Q: The target is a DUF1857-domain-containing protein from Jaapia argillacea, and the binder is an 80-residue minibinder. Here are the two starting sequences.
Target: MNYRPGASPNLIAINETYNDHDCSHSHRFAQISQSQLWEALKIKARKPIGFIGAFKECTGISEYENGLVRRAVTTTGTVTTEDVTFVEPTWVHFKSRGDGKEVFNVISLSTDEQGRLLLTYSFNRTEPGVQPGSEEEKELSRNWVKIAGGAVEQSIKKVEELVKEGKL
Starting binder: MTSEEWKEELLERLREYVERRRREGPPSGISVLHIQDPDDPEGGLILPMPPIRGPEEMAELNRFIREALREILERYRRRR

Predicted complex (target, then binder):
Amino acid sequence: MNYRPGASPNLIAINETYNDHDCSHSHRFAQISQSQLWEALKIKARKPIGFIGAFKECTGISEYENGLVRRAVTTTGTVTTEDVTFVEPTWVHFKSRGDGKEVFNVISLSTDEQGRLLLTYSFNRTEPGVQPGSEEEKELSRNWVKIAGGAVEQSIKKVEELVKEGKL
Amino acid sequence: MTSEEWKEELLERLREYVERRRREGPPSGISVLHIQDPDDPEGGLILPMPPIRGPEEMAELNRFIREALREILERYRRRR
Repeated sequence: MNYRPGASPNLIAINETYNDHDCSHSHRFAQISQSQLWEALKIKARKPIGFIGAFKECTGISEYENGLVRRAVTTTGTVTTEDVTFVEPTWVHFKSRGDGKEVFNVISLSTDEQGRLLLTYSFNRTEPGVQPGSEEEKELSRNWVKIAGGAVEQSIKKVEELVKEGKL
Repeated sequence: MTSEEWKEELLERLREYVERRRREGPPSGISVLHIQDPDDPEGGLILPMPPIRGPEEMAELNRFIREALREILERYRRRR
């Protein structure tokens, strides 16, 4: 069985592409506050295009106090209806109707003295009939890692754009 | 400690947390946890894990991450 947290090194990556010539602009990133990031997650929930590369269309169906229902079309043409729940100011839950997929967008905040945030996306997928440790599971995991691998990074870049434009 | 080192420590703590959750039963699906530091877009963490089974479990994970981050970054800053 190769699919185990902490035991599957090919699915765990810490990316460090830092090099010497970035010192002139390496600290130009806007410091993003929890409030800015939370507002960005709410924008992303309604208009994920630009934050995530997987969507072609997204429209709201209904709105309510702590969430919404949206209809999304992926770049591969799949149509999904999702129940979105906001738990201010830390996380957003997306639940796809019909296929068991769930996504969480989560802000993890250090104290004010530390000032550091983490943005976490959790992509959950139920695949009936796929056995733990099977070759099919390994292939699905590799594909999911590729799809997920740029999602948070692209989202952070979009948040930085919105801050620079004065929209956050 | 470099920015890579505190992220490795966070990842190790997350692995411990995930293994505890696994003992509650075999997973029936696939989940990928992707954690990014907004101040370091090249320093993402990716962790395959059993599915998060609902909002309560995600809230628990988030609390775990916040507590671990607080402790790790405090130690990291003192060493600079």
How does this design sit on the target?

A: It uses a strand and a helix. Binder strand 1, residues 30 to 37, lies along a target strand and pairs backbone to backbone with R125, F123, Y121 and L119. Its side chains reach target helix residues such as W144, V145, G149 and V152. Past the strand, binder D37 and D39 form salt bridges with the target's R116. Binder helix 2 lays M58, N62, R66 and L69 over target residues F104, V106, S108 and L118. Every effect discussed here comes from scoring the interface in a model's predicted structure; structures and outcomes alike are computed, not measured.

Q: The first round joins two mutations, I30L at the start of strand 1 and P38L in the loop just after it. Is this binder worse after I30L/P38L than the parent is?

A: No, it is predicted to bind better, and I30L/P38L becomes the parent. Binder I30 touches the target's E137 and L140; L30 gives up both but keeps its backbone pairing with R125. P38 touches L117, L118 and I156. L38 keeps those, adds I32, L37 and L119, and gains backbone pairing with L117. A flexible, nonpolar side chain probably suits this greasy patch, though the pose also shifts and the round can't separate the two mutations.

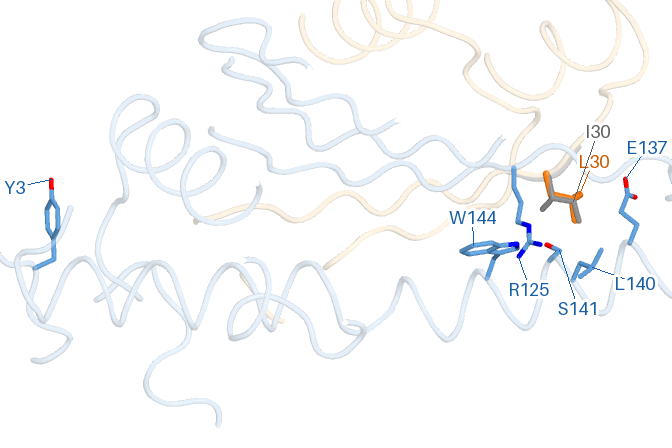
Close-up of I30L, with the old binder side chain in gray, the new one in orange and target residues including R125, E137, L140 and W144 in blue. Dashes in these pictures mark polar contacts in a single prediction; the text follows the consensus of the predictions, so the two can differ.

Q: Next, H34G in the middle of strand 1 comes with L38P, which puts the original proline back. Is the binder improved by H34G/L38P?

A: It appears not; predicted binding worsens, and the parent stays. Binder H34 touches the target's G149 and V152 and hydrogen-bonds through its side chain to the backbone of A148. G34 keeps only the backbone pairing with Y121. P38 loses the pairing with L117 and the contacts with L37, L118 and L119. New contacts from binder P41 and E42, including a salt bridge to K157, don't make up for it. Both positions lose contact, so the blame can't be divided.

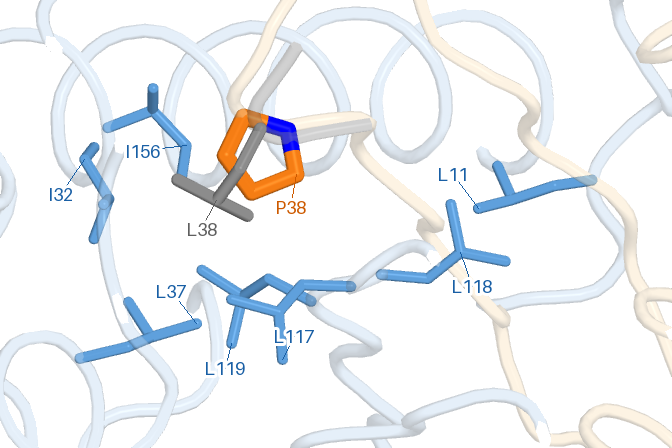
Close-up of L38P, with target residues I32, L37, L117, L118, L119 and I156.

Q: What does L33Y/E42N do to binding? L33 is in strand 1, and E42 is in the loop beyond it.

A: It is predicted to weaken binding greatly, so the parent is unchanged. The contacts don't explain why. Binder L33 rests on the target's S122, and Y33 touches both T120 and S122. E42 is only marginally near N15, and N42 is just as loosely placed near N15 and H25. Binder R22 even picks up a contact with P5. The drop is large, but its cause stays open.

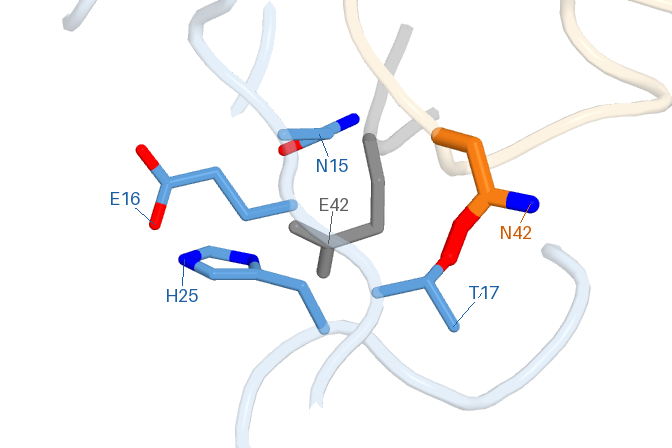
Close-up of E42N, with target residues N15, E16, T17 and H25.

Q: Now S31V in strand 1 and M58Y in helix 2. Is the binder worse after S31V/M58Y than the parent?

A: Yes, it is predicted to bind far worse, and the parent stays. The model no longer places the binder convincingly, so there are no new contacts to read. In the parent, binder S31 hydrogen-bonds to the target's S122 and to the backbone of F123, while M58 lies against W91, F104 and V106. Valine's side chain can't form S31's hydrogen bonds, which may contribute, but the effect of Y58 can't be separated from it.

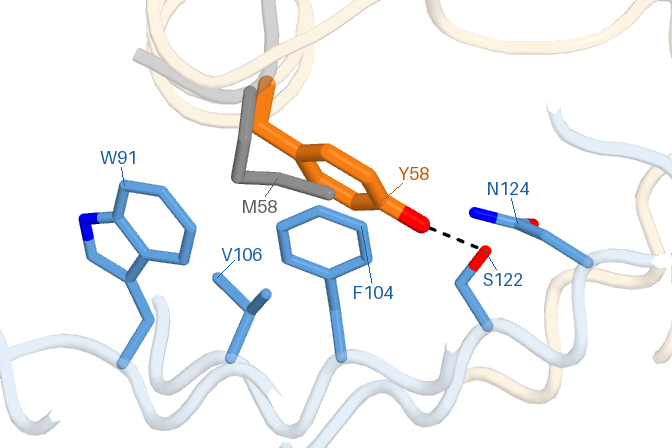
Close-up of M58Y, with target residues W91, F104, V106, S122 and N124.

Q: Is the binder improved by E42D/A59D, one mutation in the loop and one in helix 2?

A: It appears not; the prediction is about the same, and the parent stays. Binder E42 has only a marginal contact with the target's N15, and D42 has no steady one. A59 rests against W91, while D59 hydrogen-bonds to it. Binder P55 now touches W91 as well, and N62 hydrogen-bonds to the backbone of I107. Those gains look useful on paper, yet the predicted outcome doesn't reflect them.

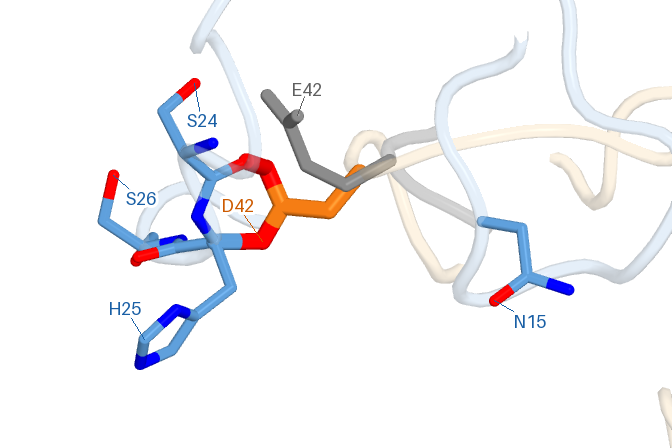
Close-up of E42D, with target residues N15, S24, H25 and S26.

Q: What does L38F, alone this time, do to binding?

A: It weakens binding, by prediction, and the parent keeps L38. F38 still pairs with the backbone of the target's L117 and still touches I32, L37, L117, L119 and I156, but it loses L118, and the pose shifts. Phenylalanine is nonpolar too, so greasiness alone isn't enough here; the ring's bulk is a likely reason.

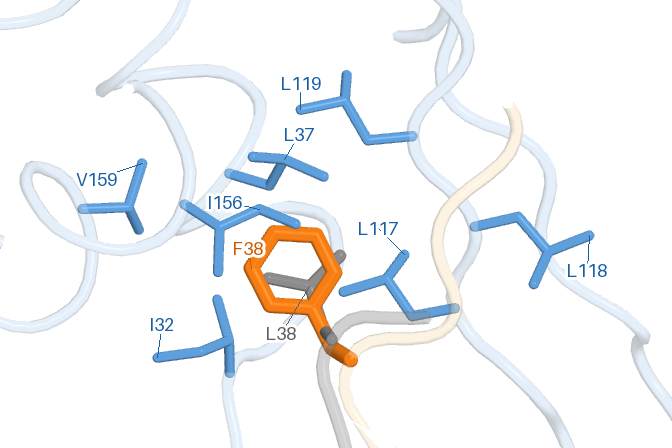
Close-up of L38F, with target residues I32, L37, L117, L118, L119, I156 and V159.

Q: D37Y falls at the end of strand 1. Is the binder worse after D37Y than the parent?

A: Yes, it is predicted to bind worse, and the parent stays. Binder D37 forms a salt bridge with the target's R116 and touches L118. Y37 keeps the L118 contact but has no charge to offer R116. Losing that charge pairing is the likely reason, although the pose shifts too.

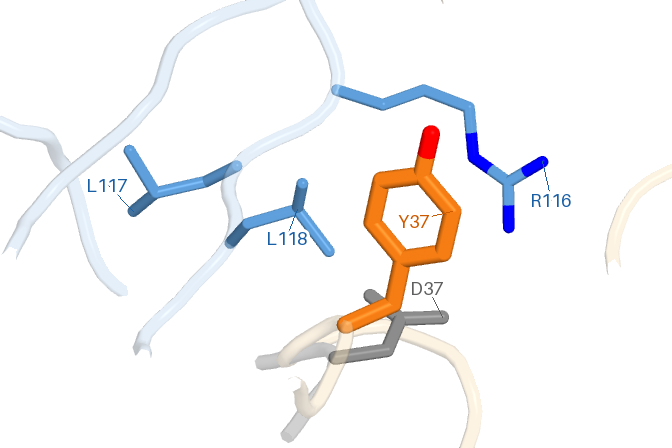
Close-up of D37Y, with target residues R116, L117 and L118.

Q: Is the binder improved by P48E, in strand 2?

A: It appears so: predicted binding is better, and P48E joins the parent. Binder P48 hardly meets the target's S141, whereas E48 hydrogen-bonds to it. A polar side chain probably suits a serine better than proline does. The pose also shifts, so the new bond may not be the whole story.

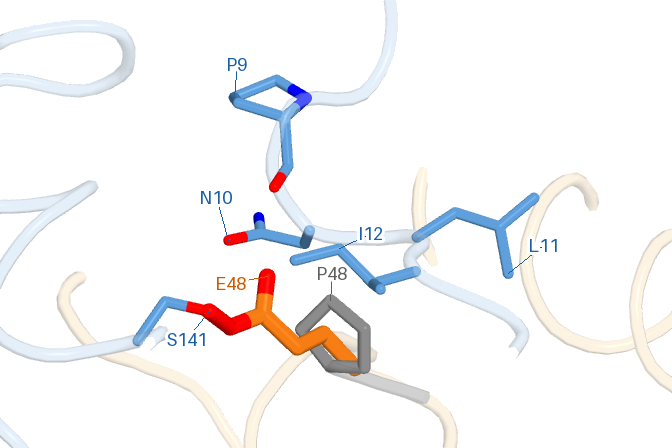
Close-up of P48E, with target residues P9, N10, L11, I12 and S141.

Q: What does R15Q/I46V do to binding? R15 is in helix 1 and I46 in strand 2.

A: Nothing notable; binding is predicted to hold steady, and the parent stays. Q15 keeps R15's contact with the target's L11. V46 keeps I46's contact with V145 and adds I12. Both replacements preserve the existing contacts, which fits the flat result.

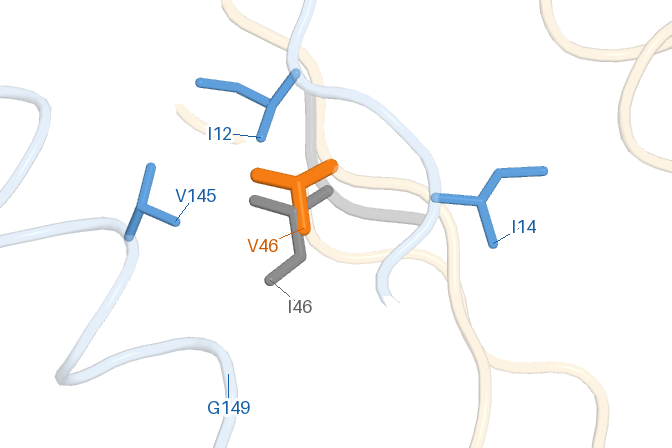
Close-up of I46V, with target residues I12, I14, V145 and G149.

Q: Two prolines come next, I46P in strand 2 and G54P in the loop before helix 2. Is the binder worse after I46P/G54P than the parent?

A: No, it is predicted to bind better, and both prolines enter the parent. P46 keeps the contact with the target's V145. G54 gives up a backbone hydrogen bond to E102, but P54 rests against H93 and F104. Elsewhere, binder L30 gains a backbone hydrogen bond to T126, I52 touches F104, and N62 bonds to the backbone of I107, while H34 loses its bond to the backbone of A148. The added nonpolar surface at P54 may help, but the pose shifts and neither proline is tested alone.

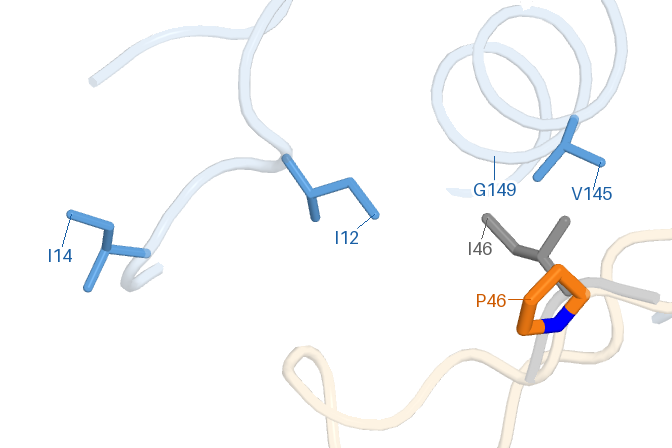
Close-up of I46P, with target residues I12, I14, V145 and G149.

Q: Is the binder improved by I35P/E48R, one mutation in strand 1 and the other at the recently changed position 48?

A: It appears not; predicted binding is far worse, and the parent stays. The model finds no placement it trusts. In the parent, binder I35 covers the target's L118 and T120, and E48 hydrogen-bonds to S141. Proline tends to disrupt strands, and strand 1 is the one paired with the target, so P35 is a plausible culprit. R48 also reverses a charge, and the round doesn't separate them.

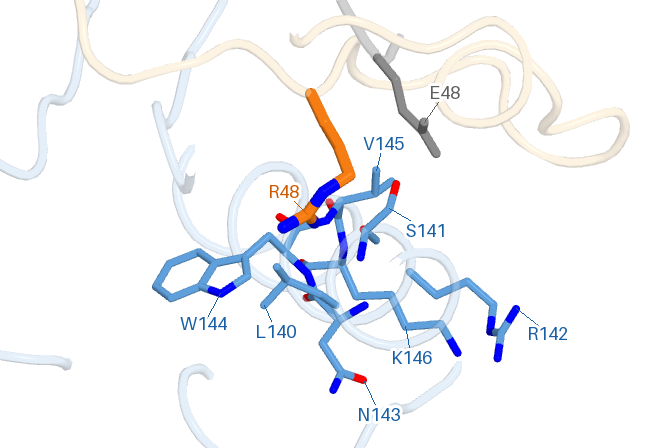
Close-up of E48R, the variant laid onto the earlier design's pose, with target residues including S141, R142, W144 and K146.

Q: What does E42D do to binding on its own?

A: Nothing notable; binding is again predicted to hold steady, and E42 stays in the parent. Binder E42 is only loosely near the target's H27. D42 touches S26 and hydrogen-bonds to both its side chain and its backbone. Even so, the prediction doesn't move, which suggests that contacts at this edge count for little.

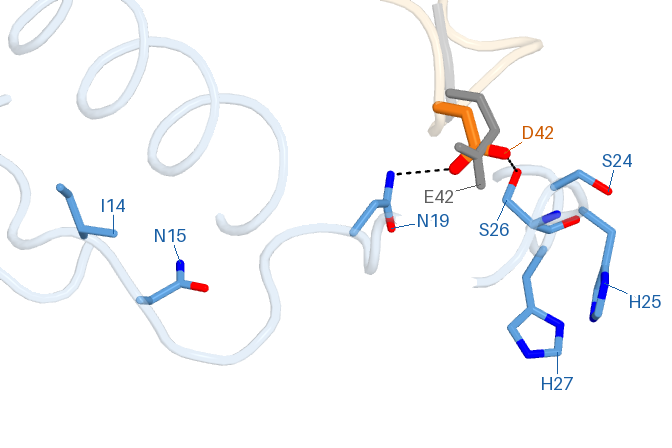
Close-up of E42D, with target residues I14, N15, N19, S24, H25, S26 and H27.

Q: N62H is in helix 2. Is the binder worse after N62H than the parent?

A: Yes, it is predicted to bind worse, and the parent keeps N62. Binder N62 touches the target's V106 and hydrogen-bonds to S108 and to the backbone of I107. H62 keeps the S108 bond and gains T90, but loses V106 and the I107 bond. Binder R66 also loses its contact with S108. Histidine is polar as well, so its larger size may be what fits poorly.

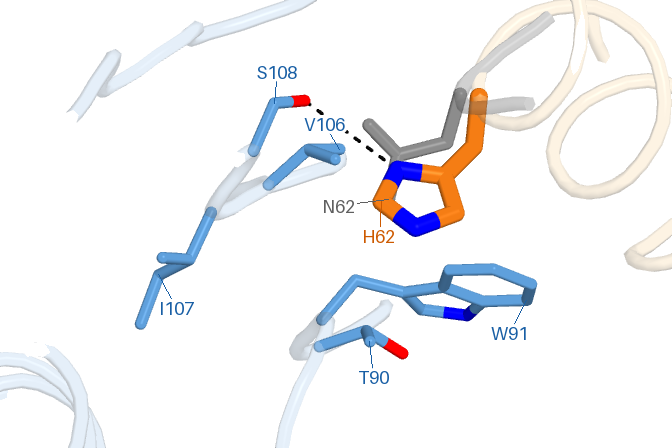
Close-up of N62H, with target residues T90, W91, V106, I107 and S108.

Q: Is the binder improved by H34L/D39W, one mutation in strand 1 and one in the loop after it?

A: It appears not; predicted binding is far worse, and the parent stays. No trustworthy placement emerges. In the parent, binder H34 pairs with the backbone of the target's Y121 and lies against A148, G149 and V152, while D39 forms a salt bridge with R116. Tryptophan carries no charge to replace that bridge, a likely part of the loss, but L34 changes at the same time.

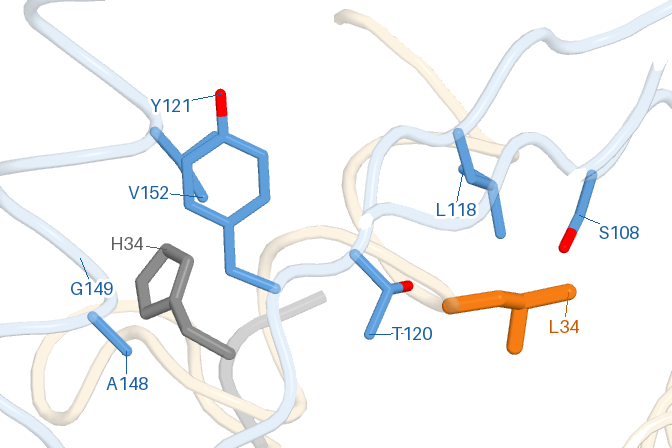
Close-up of H34L, the variant laid onto the earlier design's pose, with target residues including Y121, A148, G149 and V152.

Q: What does V32N/I65N do to binding, with one asparagine in strand 1 and one in helix 2?

A: It is predicted to weaken binding greatly, and the parent stands. The model again can't settle the binder on the target. In the parent, binder V32 pairs with the backbone of F123 and fits against S141, W144 and V145; I65 only grazes S108 and L118. A polar side chain is probably a poor match for W144 and V145, though the round doesn't isolate V32N.

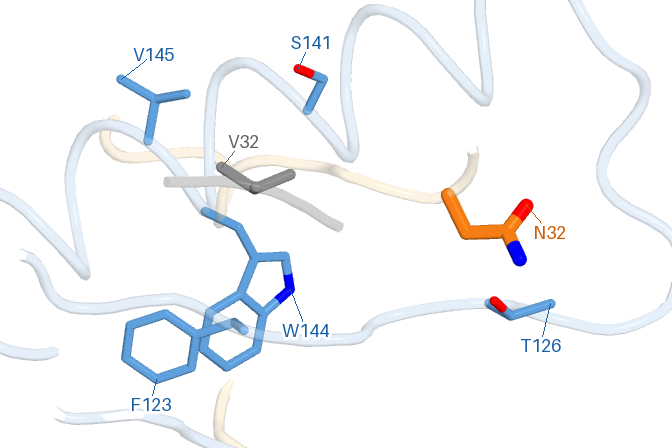
Close-up of V32N, the variant laid onto the earlier design's pose, with target residues F123, T126, S141, W144 and V145.

Q: Which design is the overall best, and what does it carry?

A: It is the parent left standing after I46P/G54P. It differs from the start by I30L, P38L, I46P, P48E and G54P, and it is predicted to bind far better than the start.
Final binder: MTSEEWKEELLERLREYVERRRREGPPSGLSVLHIQDLDDPEGGLPLEMPPIRPPEEMAELNRFIREALREILERYRRRR

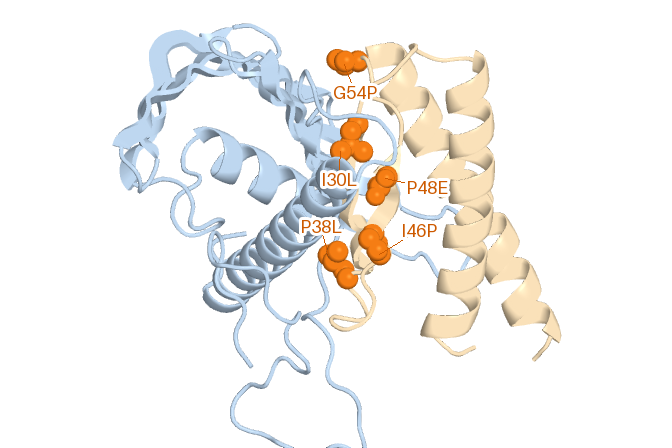
The whole final complex, with the target in pale blue, the binder in pale orange and the side chains that differ from the start as orange spheres.

Q: So what does this target want from a binder?

A: The predictions favor a strand that pairs with target residues 117 to 125 and a helix that covers F104, V106 and S108. In the strand, keep nonpolar side chains at binder positions 32, 33 and 35, and keep S31 and H34; changes at all five lose ground, though always in paired mutations. Position 38 favors leucine: phenylalanine alone is worse, and proline is worse alongside H34G. Keep acids at 37 and 39 for the target's R116; the evidence is direct for D37 and shared for D39.

In the helix, N62 suits the polar edge at I107 and S108, and histidine there does worse. M58 fits W91, F104 and V106, though its one replacement is tested only alongside S31V. Glutamate at 48 helps by itself, opposite S141. Position 46 accepts isoleucine, valine or proline against V145, and proline at 54 looks favorable, but only as part of a pair. Position 42 tolerates aspartate and offers little to gain. Above all, avoid proline or polar replacements at inward-facing positions of the pairing strand, and avoid giving up the charges that meet R116.